Side-chain preferences of a minibinder against a Clostridiaceae metallo-endopeptidase

A phenylalanine on a strand near the end of the target chain formed the centre of the binding site, approached by both a helix and a strand of the binder. The target was an ImmA/IrrE family metallo-endopeptidase from a Clostridiaceae bacterium, and the binder was a 64-residue miniprotein. Every structure described here was computed, and every gain, loss or unchanged result was an estimate, with none measured.

Target sequence: MYERLLSEAEDNDLEVICQPLKGKIKGLYCDKVIVINSNLPTTAEKTCVLAEELGHYYTSCGNIIDTTDTSNRKQEVKARRWAAKRLVPLKSIISAFKASCRNMCEVAEYIGVTEEFLRQAFETYSHIYGIFKEYGRYVIYFDPPGVFEWRENG

Starting binder sequence: MSFKKKMTMREYAYAFHEIVQELRKNHPDMSKKEIMKEVKKQMKEANPYYELKFSLWEDDKDDQ

This is the structural model for those sequences.
């Protein structure tokens, strides 16, 4: 997953730099450069940060002149929504169910994201779809998080 | 819930959600395992035409 995101960044002429960042900053995006904090302890954390910064690249609406907190929040929501769909597609949630994952920690490990990112992705999906989303013979619930399989008794 | 006919997938999904929410509200001490067992029981009684296989990934109160 992380390597695919790096290749995607390069295909868009984005430079990805790993270096220390201050003030608990995990990553930055500016002028076709993505910076990932080299102090992030896991590949899953780096993957989540890279996906969010790519989200900023893809969801930018041109130059942003408005520096208000509201405008910045809308951009962050758009980028997070993109990253959630990219790292936690509905198909991957079904795969985690089929793998017999028992809790959000195991689901996050199975998918290759942080548990915090996974919970944010479910919250994002609840705003998009509501209580649940049908996916073939499966139903994905967003709060509480879960899946059931629709099967007819013989 | 007292359906006498075969439910649609959406009707089943809403019924499932309502049972889980009612259990969480009225029985806050139930573990995830107990909730799953009771949901299976109630869904089978309400709609015996479908086999229920599911996972709930919320945190278990006994594990916290």
């Amino acid at each position: 997953m992380y390597e695919r995101l790096l290749s995607e960044a390069e295909d868009n002429d984005l430079e990805v730099i790993c270096q220390p960042l201050k003030g608990k900053i995990k990553g930055l995006y500016c002028d076709k450069v993505i910076v990932i904090n080299s102090n992030l302890p896991t590949t899953a954390e780096k993957t989540c940060v890279l996906a969010e910064e790519l989200g900023h690249y893809y969801t930018s609406c041109g130059n942003i002149i408005d520096t208000t907190d509201t405008s910045n929040r809308k951009q962050e929501v758009k980028a997070r929504r993109w990253a959630a769909k990219r790292l936690v597609p509905l198909k991957s949630i079904i795969s985690a169910f089929k793998a017999s994952c028992r809790n959000m920690c195991e689901v996050a490990e199975y998918i290759g994201v942080t548990e915090e990112f996974l919970r944010q992705a479910f919250e994002t999906y609840s705003h998009i779809y509501g209580i649940f989303k049908e996916y073939g013979r499966y139903v994905i619930y967003f709060d509480p998080p879960g899946v059931f399989e629709w099967r007819e008794n013989g | 819930m007292s359906f006498k006919k075969k439910m649609t997938m959406r009707e089943y999904a809403y019924a499932f959600h309502e049972i889980v929410q009612e259990l969480r509200k009225n029985h806050p001490d139930m573990s995830k395992k107990e909730i799953m067992k009771e949901v299976k029981k109630q869904m089978k009684e309400a709609n015996p035409y479908y086999e229920l296989k599911f996972s709930l990934w919320e945190d278990d109160k006994d594990d916290q």

That phenylalanine was the target's Phe148. The binder's first helix lay across it and the target's Phe132, Val139, Tyr141 and Trp150, while the binder's strand paired with the target backbone at Val147, Glu149 and Arg151. Just beyond the strand, binder Trp57 sat in a largely hydrophobic pocket. Each trial applied one or more swaps to the working design, the best so far, and was compared with it.

In the first trial, p.Arg10Lys left the ranking about the same. Arg10, in the binder's first helix, had rested against the target's Phe132 and formed a salt bridge with Glu134. Lysine kept the Phe132 contact but lost the bridge, which therefore seemed to contribute little. The working design retained arginine.

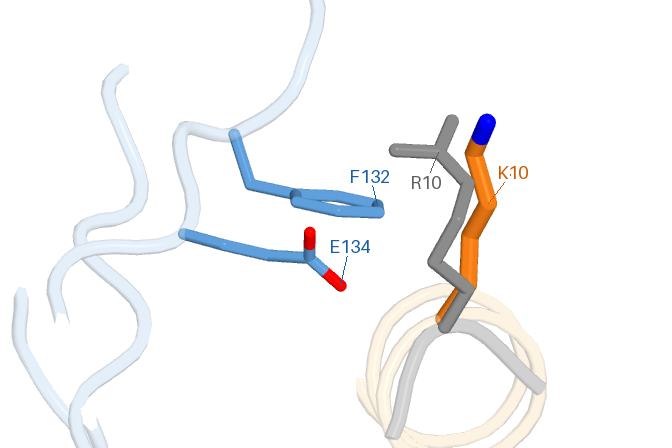
The p.Arg10Lys swap beside target Phe132 and Glu134, with the old side chain in gray, the new one in orange and target residues in blue. The close-ups each come from a single predicted structure, whose polar contacts are dashed; the text goes by what most predictions agree on, which may be fewer bonds.

The pair p.Met9His and p.His17Met, both in the first helix, ranked lower. Met9 had spread over the target's Glu134, Arg137, Val139 and Trp150, whereas histidine reached only Trp150, to which it hydrogen-bonded. Met17 kept the target's Tyr141 but exchanged Ile131 for Pro144, and the binder's Arg10 lost its salt bridge. A polar ring may have covered the surface at position 9 less well, although either swap could have been responsible.

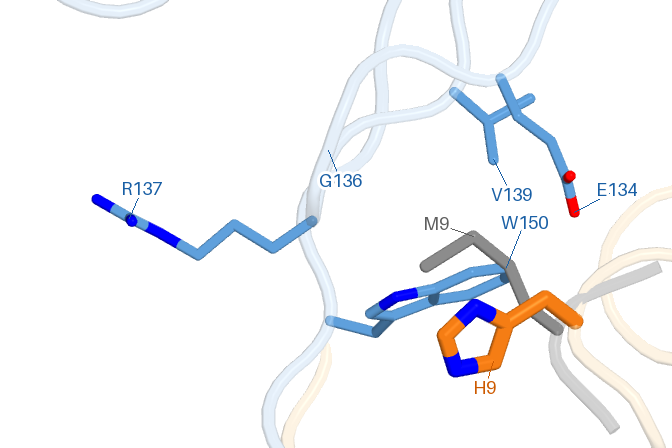
The p.Met9His swap with target Glu134, Gly136, Arg137, Val139 and Trp150.

With p.Glu51Gln, predicted affinity held roughly steady. This strand residue hydrogen-bonded through its backbone to the target's Arg151 and Asn153, and glutamine did the same. Main-chain bonds need no particular side-chain charge, which probably explained the tolerance. The swap was not adopted.

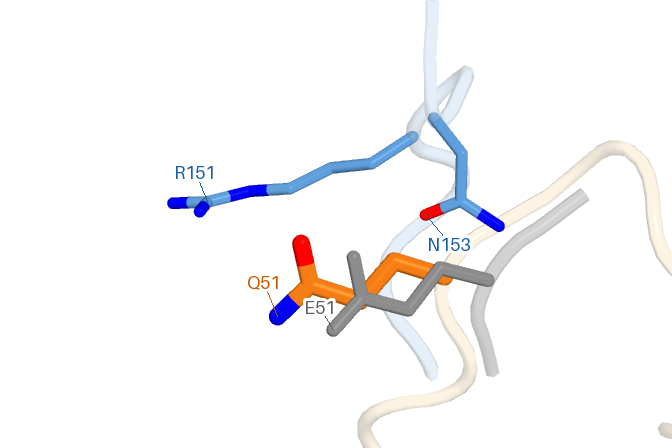
The p.Glu51Gln swap with target Arg151 and Asn153.

Predicted affinity fell with p.Trp57Ile. The binder's tryptophan had been enclosed by target residues including Ile93, Ala96, Phe97, Met104, Val107 and Phe122, and had hydrogen-bonded to the backbone of Cys101. With isoleucine, the binder could no longer be placed reliably. A short, branched side chain presumably could not fill the space taken by an indole, and it had no side-chain hydrogen-bond donor.

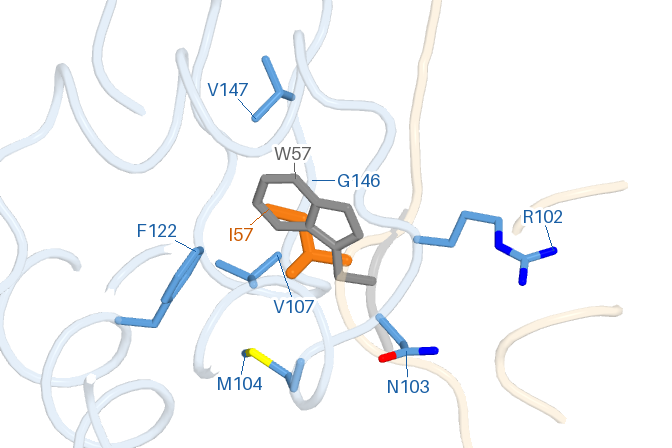
The p.Trp57Ile swap with target Arg102, Asn103, Met104, Val107, Phe122, Gly146 and Val147.

The trial combining p.Thr8Ser and p.Glu58Lys ranked far lower. Both were binder loop positions: Thr8 had only grazed the target's Trp150, and Glu58 had leaned on Pro144. The variant's position on the target was uncertain, so no new contacts could be read. Charge reversal beside Trp57 was a possible cause, but it was not separated from the other swap.

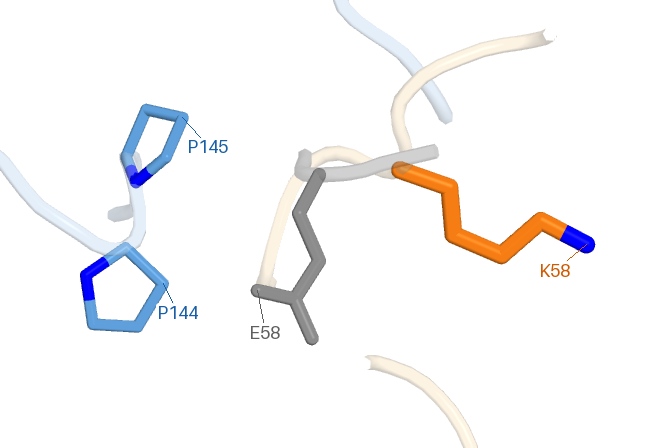
The p.Glu58Lys swap with target Pro144 and Pro145.

The single swap p.Phe16Leu raised predicted affinity by a large margin. From the first helix, leucine touched the same target rings as phenylalanine had, Tyr141 and Phe148, while the binder's Leu56 gained a contact with Pro144. The smaller, more flexible side chain may have let the binder settle better against these rings, although the contacts alone did not explain so large a gain. This variant became the working design.

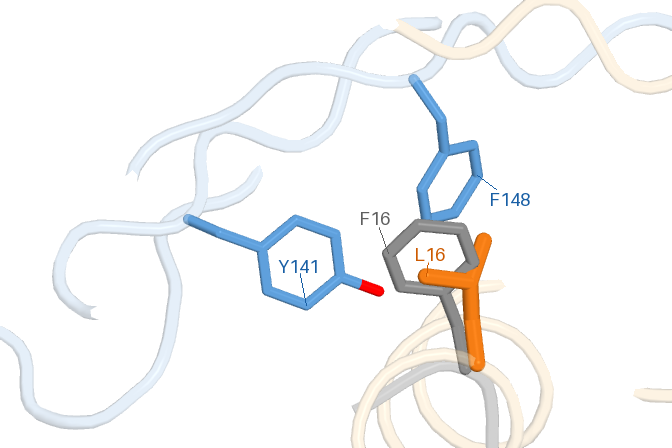
The p.Phe16Leu swap with target Tyr141 and Phe148.

Together, p.Met9Ile, p.Lys40Val, p.Leu52Val and p.Ser55Thr ranked higher. Ile9 kept the target's Arg137, Val139 and Trp150 but left Glu134, and position 40, in the second helix, made no lasting target contact before or after. On the strand, Val52 still met the target's Phe148, and Thr55 preserved the contact with Phe97 and the backbone bond to Val147. Binder Phe54 also reached Tyr141, while Trp57 lost Gly146. Valine and threonine are beta-branched and favour strands, so they may have steadied the paired edge, but no swap could be credited individually. All four were carried forward.

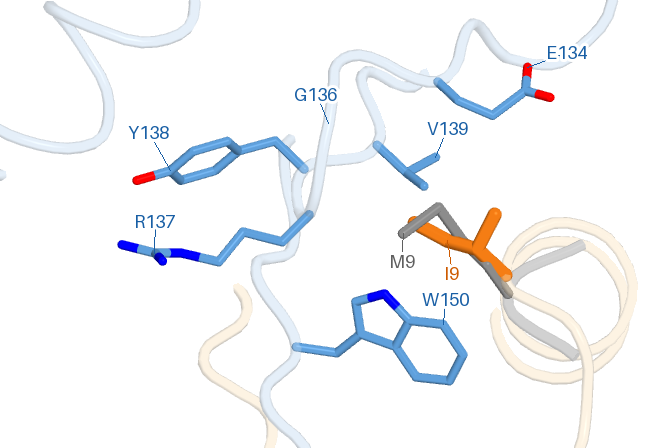
The p.Met9Ile swap with target Glu134, Gly136, Arg137, Tyr138, Val139 and Trp150.

Introducing p.Tyr14Arg and p.Leu16Arg lowered predicted affinity. Binder Tyr14 had covered the target's Ile131 and Phe132, but arginine only brushed Phe132. Arg16 remained against Tyr141 and Phe148, and the binder's Leu56 lost Pro144. Placing two charges on a helix face that met mostly nonpolar surface plausibly cost more in desolvation than it returned.

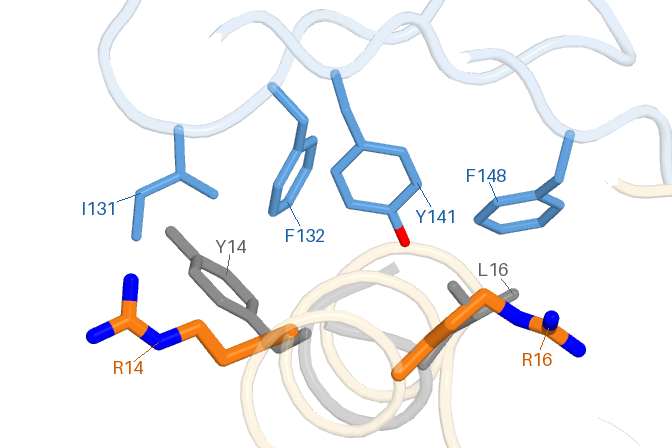
The p.Leu16Arg and p.Tyr14Arg swaps with target Ile131, Phe132, Tyr141 and Phe148.

A large fall in predicted affinity followed p.Lys6Arg, p.Val20Thr, p.Arg24Lys and p.Leu56Phe. Arg6 preserved the salt bridge to the target's Glu152. Helix positions 20 and 24 lost their faint contacts with Pro144, while Phe56, on the strand, still touched that proline. The binder's Asp59 moved away from both the target's Arg119, its salt-bridge partner, and the like-charged Glu115. The bulkier residue at 56 might have displaced the following loop, but this trial did not isolate it.

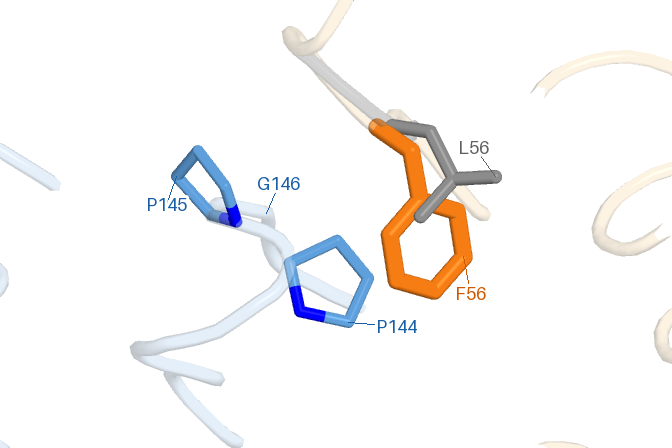
The p.Leu56Phe swap with target Pro144, Pro145 and Gly146.

On its own, p.Tyr50Pro ranked far lower. Tyr50, at the start of the binder's strand, had lain against the target's Trp150 and Glu152; proline kept only Trp150. The binder's Pro48 and Tyr49 also lost their backbone hydrogen bonds to Asn153. Proline restricts the main chain and lacks an amide hydrogen, so it probably distorted this end of the pairing as well as removing an aromatic surface.

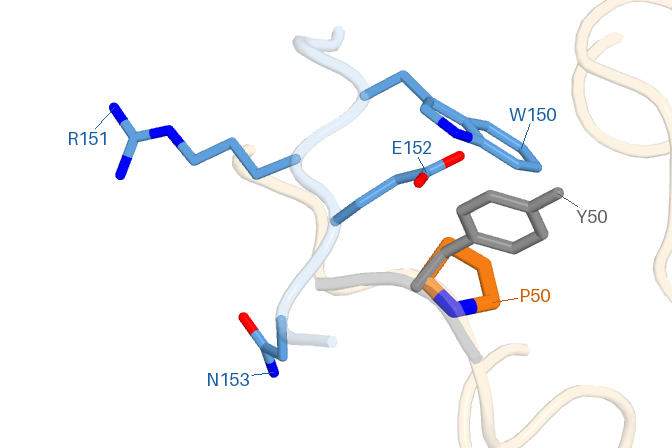
The p.Tyr50Pro swap with target Trp150, Arg151, Glu152 and Asn153.

The next trial made p.Ile9Phe, p.Glu51Gln, p.Phe54Leu and p.Asp59Val, and predicted affinity dropped steeply. Phe9 exchanged the target's Val139 for Gly136, and Gln51 added contacts with Asn153. On the strand, Leu54 kept the target's Phe148 but gave up Tyr141 and Val147. Val59 could not form the salt bridge to Arg119, and the binder's Lys6 lost its bridge to Glu152. Since p.Glu51Gln had been neutral earlier, the cause more likely lay among the other swaps.

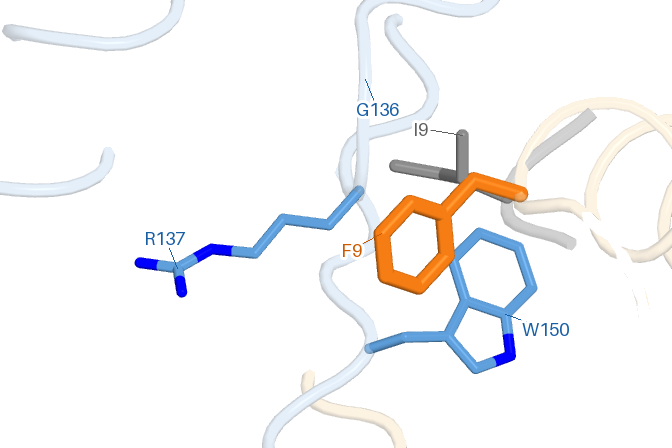
The p.Ile9Phe swap with target Gly136, Arg137 and Trp150, with the old binder laid onto the new pose.

The combination of p.Ile9Phe, p.Ala13Leu, p.Lys32Ala and p.Trp57Phe ranked much lower. Phe9 lost the target's Arg137, and Leu13 kept its hydrophobic neighbours but lost the backbone bond to Tyr141. In the second helix, Ala32 touched Pro144 instead of hydrogen-bonding to the Arg102 backbone. Phe57 stayed in the pocket, yet lost Ile93, Ala96, Arg102 and the hydrogen bond to Cys101. A new salt bridge from binder Arg24 to target Asp143 did not offset the losses. An underfilled pocket and a crowded helix face were both plausible explanations.

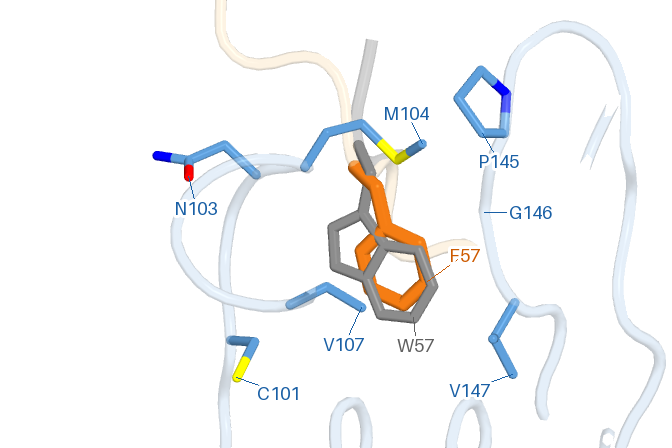
The p.Trp57Phe swap with target Cys101, Asn103, Met104, Val107, Pro145, Gly146 and Val147.

Pairing p.Tyr50Pro with p.Phe54Leu brought a large fall in predicted affinity. Pro50 now had no stable contact with the target, and Leu54 again touched only Phe148, which the binder's Leu16 no longer reached. Because the proline had caused a large fall by itself, this trial said little about position 54.

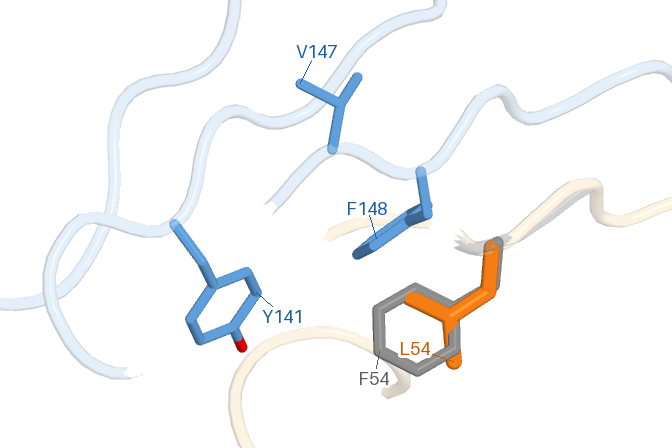
The p.Phe54Leu swap with target Tyr141, Val147 and Phe148.

Predicted affinity fell sharply with p.Leu56Ala. The binder's leucine had rested on the target's Pro144, whereas alanine only skimmed Arg102 and Pro145. The helix contacts also changed: binder Tyr12 left Phe148, and Ala13 lost its backbone bond to Tyr141, although His17 and Lys32 found new polar partners. Leucine's nonpolar bulk thus appeared to help seat the binder against the target's proline-containing loop.

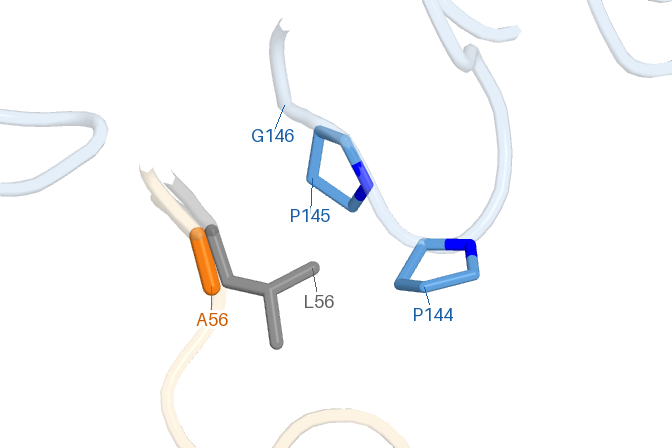
The p.Leu56Ala swap with target Pro144, Pro145 and Gly146.

The variant carrying p.Val52Arg ranked far below the working design. Arginine still touched the target's Phe148, as valine had, but the binder's Ala13 lost that ring. A long, charged side chain was probably hard to accommodate where the binder's strand and helix converged on the same hydrophobic residue.

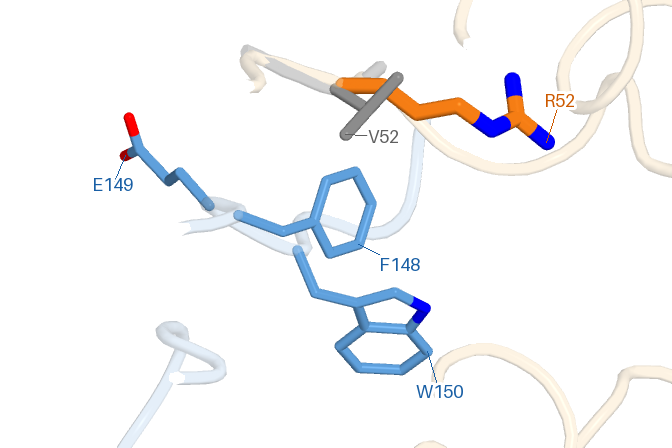
The p.Val52Arg swap with target Phe148, Glu149 and Trp150.

With p.Tyr50Leu, p.Val52His, p.Lys53Trp and p.Glu58Phe, the design ranked far lower. Leu50 and His52 both lost their hold on the target. Trp53 kept the backbone pairing with Glu149 but lost lysine's contact with Phe97, while Phe58 remained on Pro144. The bonds from binder Pro48 and Tyr49 to Asn153 also disappeared. The losses clustered along the strand, suggesting that its swaps mattered more than the one in the loop.

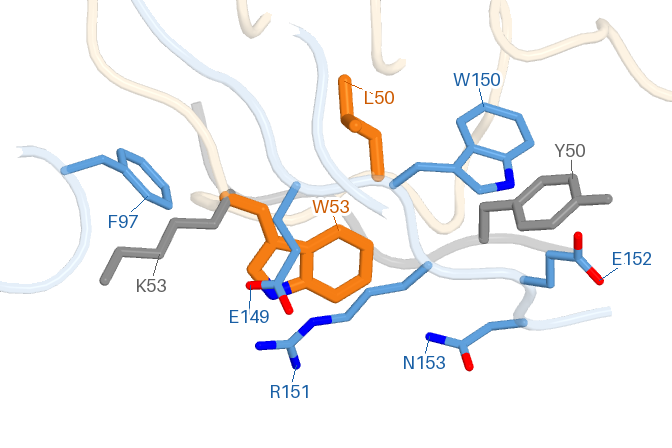
The p.Lys53Trp and p.Tyr50Leu swaps with target Phe97, Glu149, Trp150, Arg151, Glu152 and Asn153.

Predicted affinity rose with p.Phe54Leu and p.Glu58Tyr. Leu54 retained the target's Phe148 while releasing Tyr141 and Val147, and Tyr58 took over glutamate's place against Pro144. The binder's His17 gained a hydrogen bond to the Asp143 backbone, Val52 reached Trp150 and Trp57 regained Gly146, although Ile9 and Tyr12 lost some packing. Aromatic rings often stack well on proline, which may have favoured Tyr58, but neither swap was tested alone. Leu54 was evidently acceptable here, despite its presence in two poorly ranked variants. Both swaps were kept.

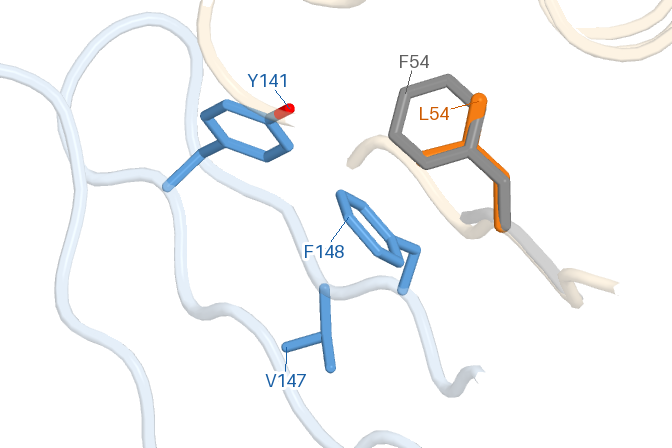
The p.Phe54Leu swap with target Tyr141, Val147 and Phe148.

This last working design was the best overall, ranking far above the start with a confidently predicted interface. It carried p.Met9Ile, p.Phe16Leu, p.Lys40Val, p.Leu52Val, p.Phe54Leu, p.Ser55Thr and p.Glu58Tyr.

Final binder sequence: MSFKKKMTIREYAYALHEIVQELRKNHPDMSKKEIMKEVVKQMKEANPYYEVKLTLWYDDKDDQ

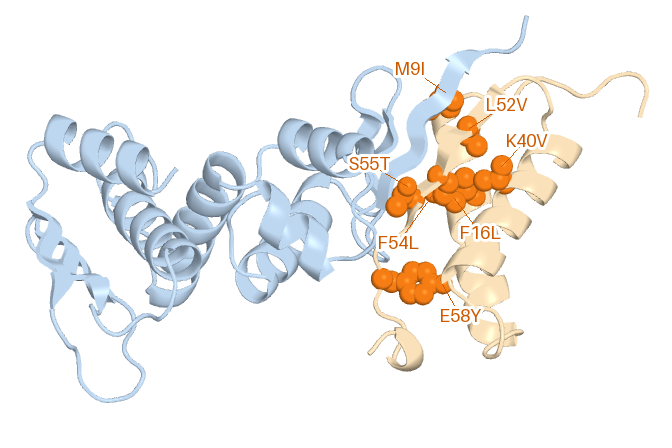
The final complex, with the target in pale blue, the binder in pale orange and side chains that differ from the start as orange spheres.

Overall, the predictions favoured a binder with tryptophan at position 57 to fill the target's pocket, and an undistorted strand paired with the target backbone. Around the target's Phe148 they favoured modest nonpolar side chains, most clearly leucine at binder position 16, with Ala13, Val52 and Leu54 present in the best design. Tyr50 suited the target's Trp150 and Leu56 suited Pro144, while the support for Ile9, Thr55 and Tyr58 came only from combined swaps. Binder positions 10 and 51 tolerated conservative changes. The clearest things to avoid were proline at 50, arginine at 52, alanine at 56 and isoleucine at 57. With less certainty, the predictions also disfavoured arginine at 14 and 16, added bulk at 9 and 13, lysine at 58, and loss of the salt bridge from binder Asp59 to target Arg119.